Shaping a minibinder against thioredoxin

The surface covered by this binder surrounds the active site of thioredoxin from Pseudomonadota, a small protein that reduces disulfide bonds. It consists of several loops and adjoining helical turns, where two tryptophans and a leucine offer nonpolar contact and a lysine and several arginines supply positive charge. All structures and binding outcomes described here were predicted by computation, and none was measured.

Target sequence: MSSTESSPYAHPGPSQAEVQALAGDTVLEFGTGWCGYCRAAQPLIAEALQAHPGLRHLKVEDGSGRPLGRAFRVKLWPTLVVLRDGQEIARVVRPGSTADVGQALAALAG

Starting minibinder, 69 residues: DELSEAIRRVYARNRPIFRREEREIRRYFEELRRESGGDISDDDLEEIMLDFERLFDNFRYEILEALRQ

Folding the sequences together gives this model.
């Protein structure tokens, strides 16, 4: 039975090499479970993703000793990085609205 | 009163977060110190400072949210 609850941030997450090898479109979300900004963004992200039902969504825990967030130079949480064939084409930092997330995801139309 | 209670809840939620994250940051710092022989690079120090920055910023955010209620 599938759950309708948002997934926790993965630890460990995928390696940089694994991310670079991803085919197709992915949104990579960096954050942590205790982060209030991250919790506040969850419904906004979920709503924006309804327009992209097949999009791979990977939630990765960031912080001390977590190399993937460092590889993407993540500073603030949440940060969503939009990937096409493992390459970053857009990002949004601390989205405050569904529109903020949607604008980053609009890069996939190109 | 309601404001005092809201702030106490933010403090209560954040106290274990600070404790846990301080332990994680300390553990990582000790690892970096051991590996470098005590000569930690500026990039590694920046990473440690970023971790503290995010902790304080989250506390600030939660206080602001409590004040908006």

The binder presented two helices. Ile17 and Glu21 on the first, with Leu55 and Asn58 on the second, gathered around target Trp34. Each variant was made from the best design so far, the incumbent, and compared with it. Edits always refer to binder positions.

The first variant combined R54L and E62L on the second helix. Arg54 had rested against target Trp77 and hydrogen-bonded to the backbone of target Lys75, while Glu62 had formed a salt bridge with target Arg39. The variant was a poorer predicted binder and could not be placed reliably on the target. Losing polar contacts may have mattered, but neither edit could be blamed alone.

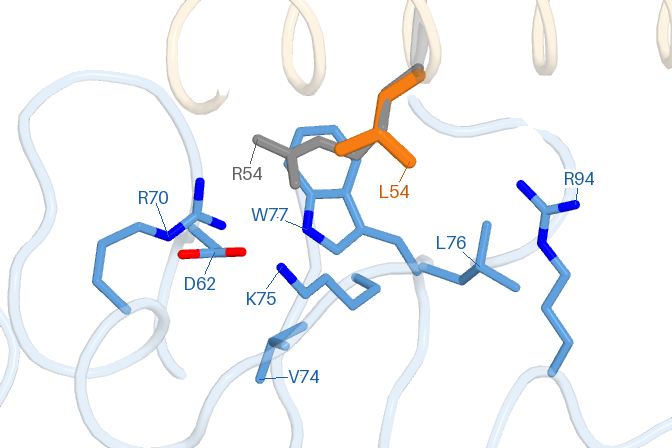
R54L near target Lys75, Leu76 and Trp77, with the old side chain gray, the new one orange and target residues blue. In every panel, a dashed line is a polar contact in that particular model; the discussion ignores those that don't recur across predictions.

I17Q and R54Y replaced the isoleucine lying against target Trp34 and the same arginine beside target Trp77. This pair underperformed badly in silico. No dependable binding orientation emerged, so the cause was uncertain, although a polar glutamine may suit a tryptophan ring less well than isoleucine.

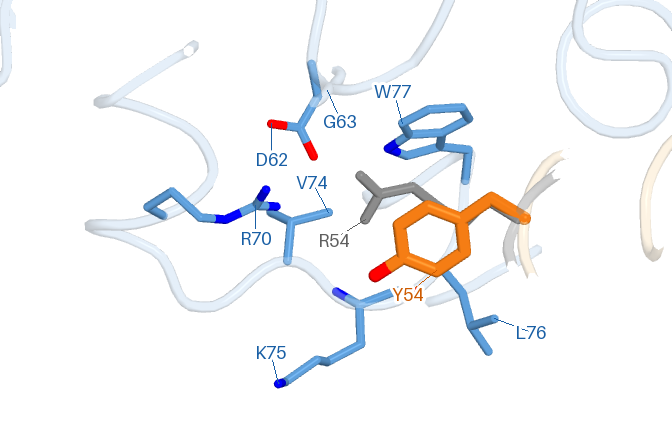
R54Y near target Lys75, Leu76 and Trp77.

R20E reversed the charge of a first-helix residue that had only grazed target Trp34. Predicted binding was essentially unchanged, and the starting design remained the incumbent. Glu20 made no lasting contact, suggesting a peripheral position.

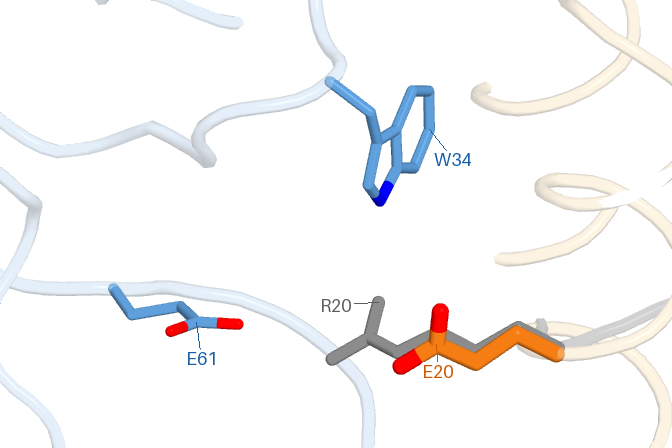
R20E with target Trp34 and Glu61.

E31R reversed a charge farther along that helix, where glutamate had no consistent target partner. The edit was computed to be favorable and was carried forward. Arg31 merely brushed target Gly65, too little contact to explain the gain.

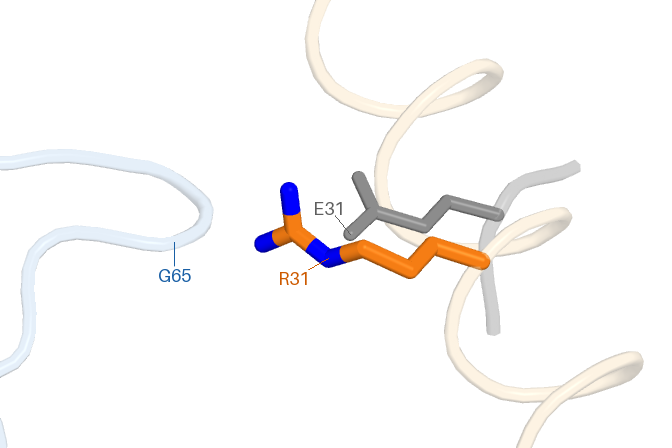
E31R beside target Gly65.

D51Q changed a second-helix aspartate that had touched and hydrogen-bonded to target Ser64. The variant was expected to be a stronger binder and became the incumbent. Gln51 lay against both Gly63 and Ser64 of the target, so a longer, neutral side chain probably fitted this loop better than a short, charged one.

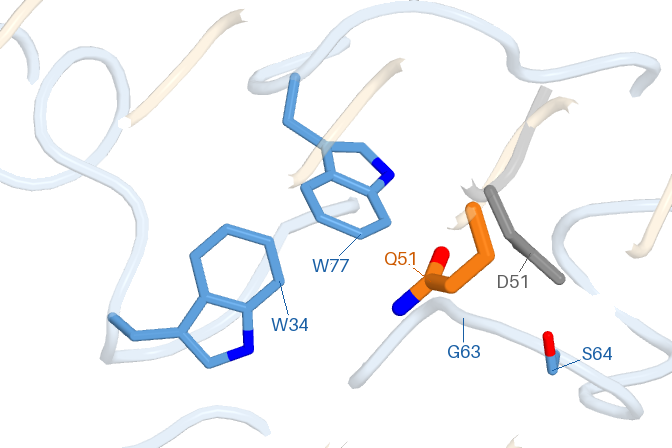
D51Q beside target Gly63 and Ser64.

Y28H, Q51D and Y61F came together. Tyr28 had contacted target Ser64 and Gly65, Gln51 target Gly63 and Ser64, and Tyr61 target Gly36 and Tyr37. The combination underperformed in silico. His28 added hydrogen bonds to its loop and Phe61 kept the tyrosine's neighbors, but Asp51 no longer reached target Gly63, and binder Arg54 and Asn58 lost polar contacts. Undoing the previous gain was a likely contributor.

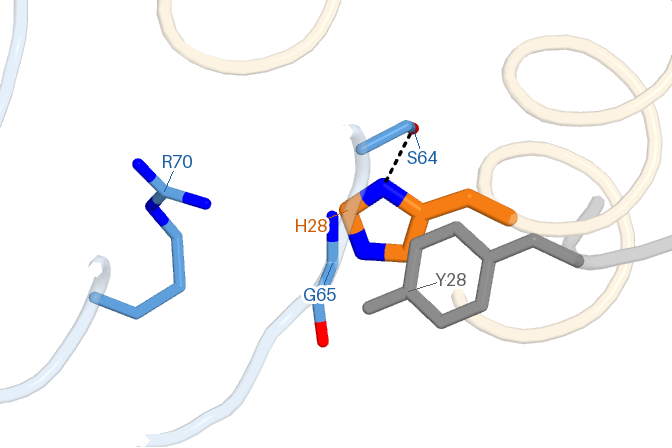
Y28H with target Ser64, Gly65 and Arg70.

E22F and E47H removed two glutamates. Glu22 had no regular target contact, whereas Glu47 had a salt bridge to target Arg70 and a hydrogen bond to the backbone of target Gly65. The result was a better predicted binder, and both edits were kept. Phe22 stayed off the target, and His47 rested against target Arg70. Binder Asp43 now paired with that arginine, and Gln51 bonded to the backbone of target Ser64. This rearrangement may have repaid the lost contacts, though neither edit was tested alone.

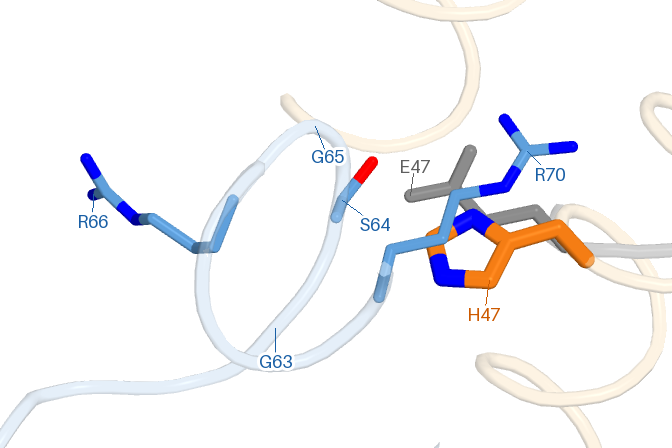
E47H with target Ser64, Gly65 and Arg70.

The next variant carried E24F, H47Y and R54T. Glu24 had skimmed target Ser64, and His47 had leaned on target Arg70. Arg54 had engaged the target through a salt bridge to Asp62, backbone hydrogen bonds to Val74 and Lys75, and packing against Lys75 and Trp77. The set was computed to be strongly unfavorable. Phe24 met target Arg66 and Tyr47 bonded to the backbone of target Gly63, but Thr54 retained only target Trp77. Threonine may have been too short for this site, although binder Tyr28, Asp43 and Gln51 also lost contacts.

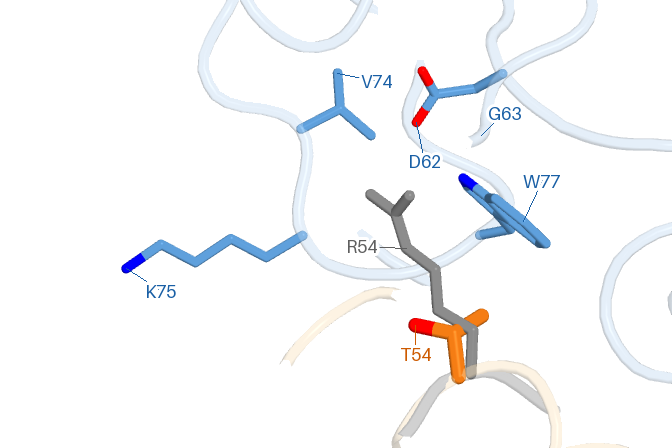
R54T with target Asp62, Val74, Lys75 and Trp77.

R20Y, D57W and E62M altered the marginal Arg20 and two acids, Asp57 and Glu62, that had paired with target Arg94 and Arg39 respectively. This variant was expected to be a much weaker binder. Its placement on the target was uncertain, plausibly because uncharged side chains could replace neither salt bridge.

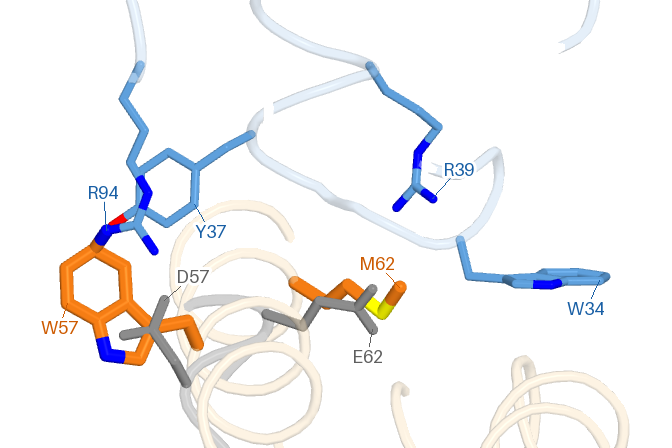
D57W and E62M with target Trp34, Tyr37, Arg39 and Arg94.

E24K, D44E and R54E changed Glu24 near target Ser64, Asp44 in a salt bridge with target Arg70, and Arg54 with its network around target Asp62 and Lys75. A far poorer predicted binder resulted. Lys24 paired with target Glu61 but approached the positive target Arg66, and Glu44 hardly reached target Arg70. Glu54 contacted target Leu76 and Trp77 and paired with target Arg94. The new salt bridges apparently did not compensate for those lost, and an acid near target Asp62 may have been costly.

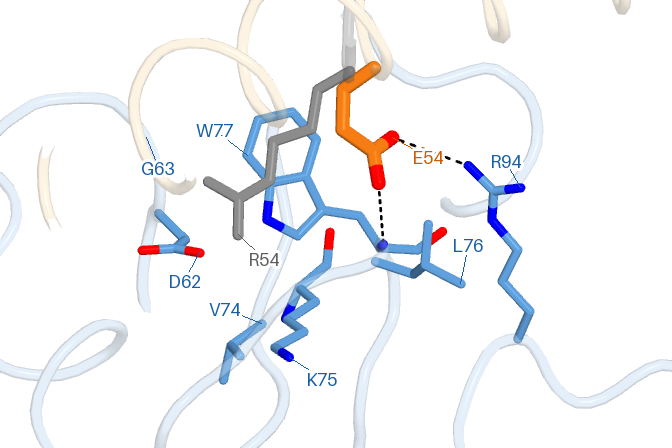
R54E with target Asp62, Leu76, Trp77 and Arg94.

D42R reversed a charge near the start of the second helix, where aspartate had no persistent target contact. The computed effect was neutral, and the incumbent stood. Arg42 also found no partner, while binder His47 gained a hydrogen bond to the target backbone and Gln51 lost one, perhaps an even exchange.

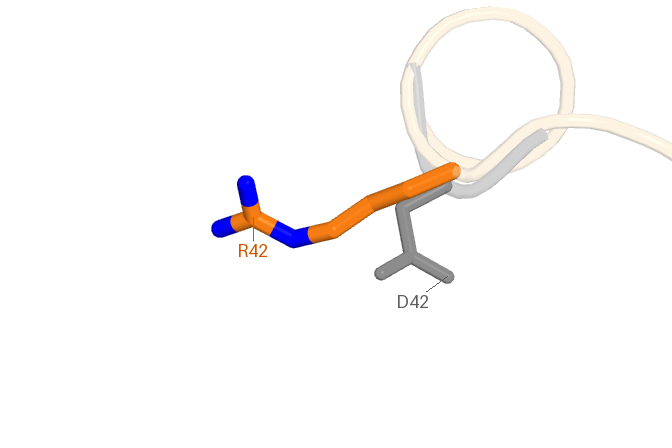
D42R, with no target residue near enough to be drawn.

Q51D, now alone, replaced the glutamine that had covered target Gly63 and Ser64 and bonded to the latter's backbone. The variant was expected to be a weaker binder. Asp51 hydrogen-bonded to both the side chain and backbone of target Ser64 but missed target Gly63. Reach or neutrality therefore seemed to matter more here than additional hydrogen bonding.

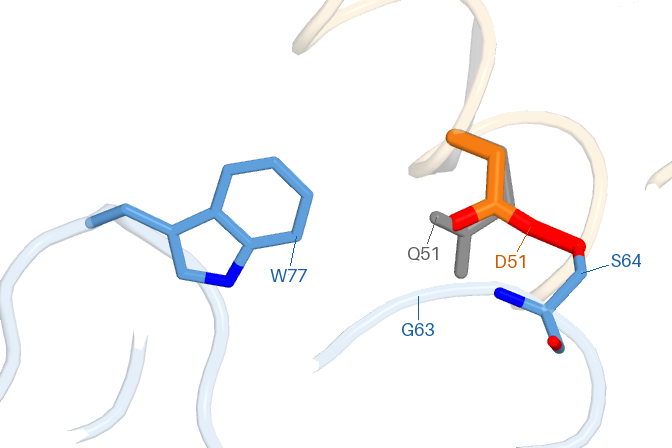
Q51D with target Gly63, Ser64 and Trp77.

I40P, D42R and R54L were then combined. Neither Ile40, in the connecting loop, nor Asp42 had held on to the target, while Arg54 had engaged target Asp62, Val74, Lys75 and Trp77. The variant outperformed the incumbent in silico, and all three edits were retained. Leu54 settled against target Leu76 and Trp77, a nonpolar match that may have offset the lost polar bonds, and proline may have stiffened the loop. Credit could not be divided, but the result cast suspicion on E62L in the first variant.

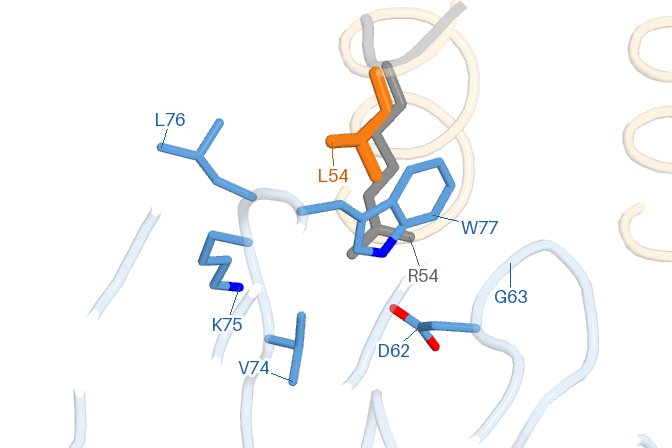
R54L with target Asp62, Lys75, Leu76 and Trp77.

D44Q, L50I and L55R changed second-helix residues that had met target Arg70, Lys75 and Trp34 respectively. Together they were computed to be highly unfavorable. Ile50 and Arg55 kept the same neighbors, but Gln44 lost the salt bridge. That loss, or a charge placed against the tryptophan, probably outweighed new polar contacts from binder Glu46 and His47.

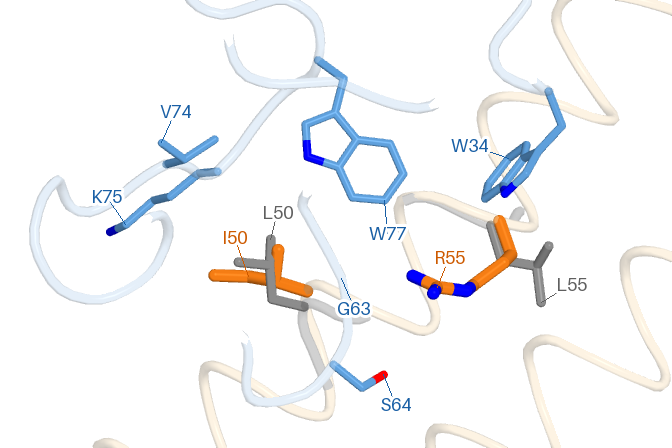
L55R and L50I with target Trp34, Lys75 and Trp77.

E21F and L54W introduced two aromatic rings. Glu21 had touched and hydrogen-bonded to target Trp34, and Leu54 had lain against target Leu76 and Trp77. In silico, the variant underperformed by a wide margin. Trp54 contacted target Asp62, Lys75 and Trp77, but Phe21 lost hold of target Trp34, as did binder Leu55. Gains elsewhere apparently could not make up for uncovering that tryptophan.

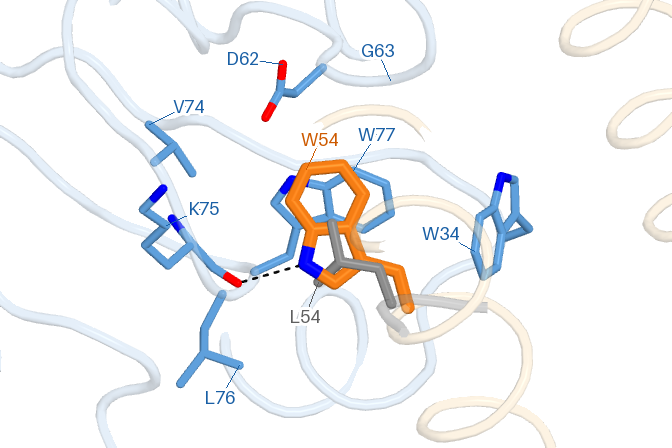
L54W with target Trp34, Asp62, Lys75 and Trp77.

L55S changed only the leucine that had pressed against target Trp34. It gave a much poorer predicted binder. Ser55 scarcely reached the ring, and because the edit stood alone, it offered the clearest evidence that nonpolar bulk was needed here.

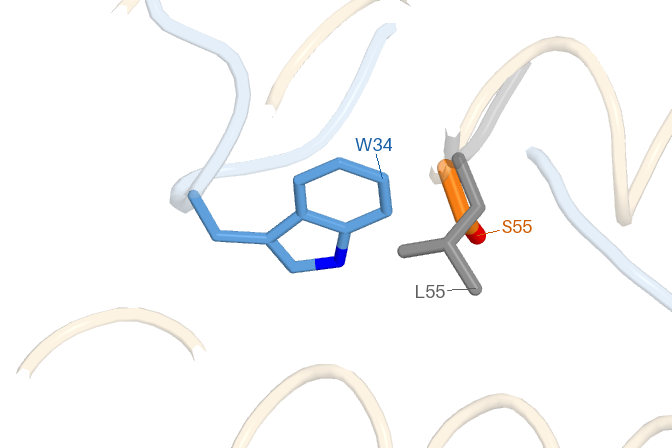
L55S beside target Trp34.

D43E, L55M and E62I replaced that leucine and the acids paired with target Arg70 and Arg39. The variant was expected to be a far weaker binder. Both salt bridges disappeared, Met55 and Ile62 only grazed target Trp34, and binder Asn58 lost its bond to the backbone of target Gly36. Any of these losses could have contributed, and even the two conservative edits failed to preserve their contacts.

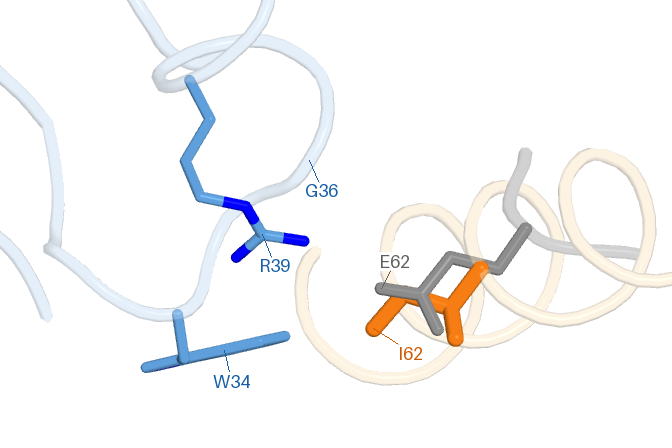
E62I with target Trp34, Gly36 and Arg39.

I17E, D43N and D44E altered the isoleucine on target Trp34 and both aspartates paired with target Arg70. The combination was computed to be very unfavorable, and no trustworthy complex was obtained. A charge beside the tryptophan and weaker pairing with the arginine were plausible but unseparated causes.

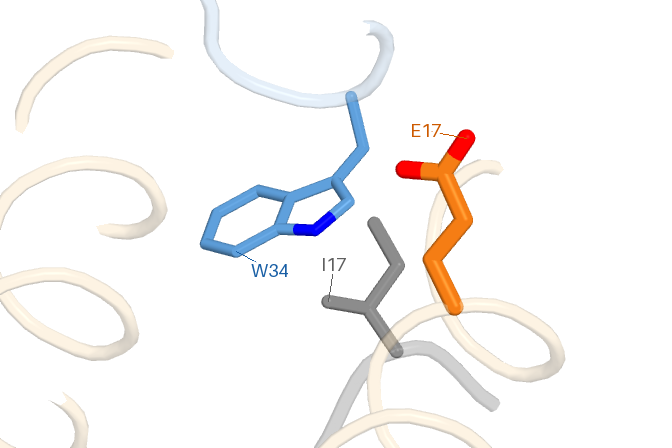
I17E beside target Trp34.

R20K kept the positive charge of a residue that had lightly touched target Trp34. The variant performed about as well as the incumbent in silico and was not adopted. Lys20 made no sustained contact, again suggesting that this position contributed little.

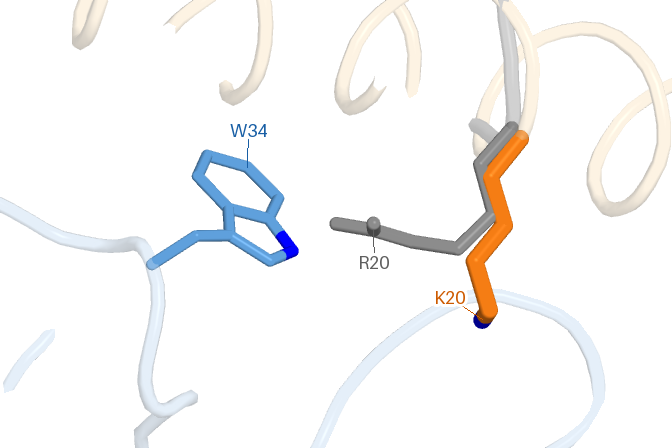
R20K beside target Trp34.

The best design overall carried E22F, E31R, I40P, D42R, E47H, D51Q and R54L. It was a far better predicted binder than the starting design, and its interface was modelled with confidence.

Final sequence: DELSEAIRRVYARNRPIFRREFREIRRYFERLRRESGGDPSRDDLEHIMLQFELLFDNFRYEILEALRQ

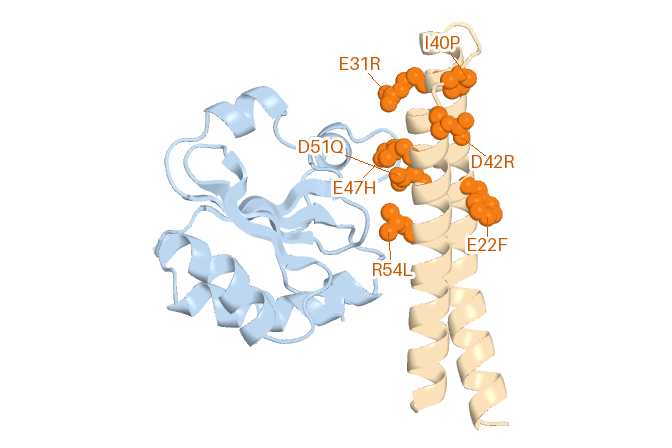
The final complex, with the target pale blue, the binder pale orange and side chains that differ from the start as orange spheres.

The predictions favored a binder that enclosed target Trp34 with nonpolar Ile17 and Leu55, a hydrogen bond from Glu21, and Asn58 alongside. They preferred glutamine to aspartate at position 51, against target Gly63 and Ser64, and arginine to glutamate at 31. Leucine at 54 suited target Leu76 and Trp77, and histidine at 47 suited target Arg70, although both were judged only alongside other edits. Binder Tyr28, Leu50 and Tyr61 completed the packing, while acids met the target's arginines: Asp43 and Asp44 at Arg70, Asp57 at Arg94, and Glu62 at Arg39.

The clearest thing to avoid was a small polar residue at position 55. With less certainty, since the edits came in groups, the predictions also disfavored polar replacements at 17, loss of Glu21, changes to those four acids, and large aromatic, short polar or acidic side chains at 54.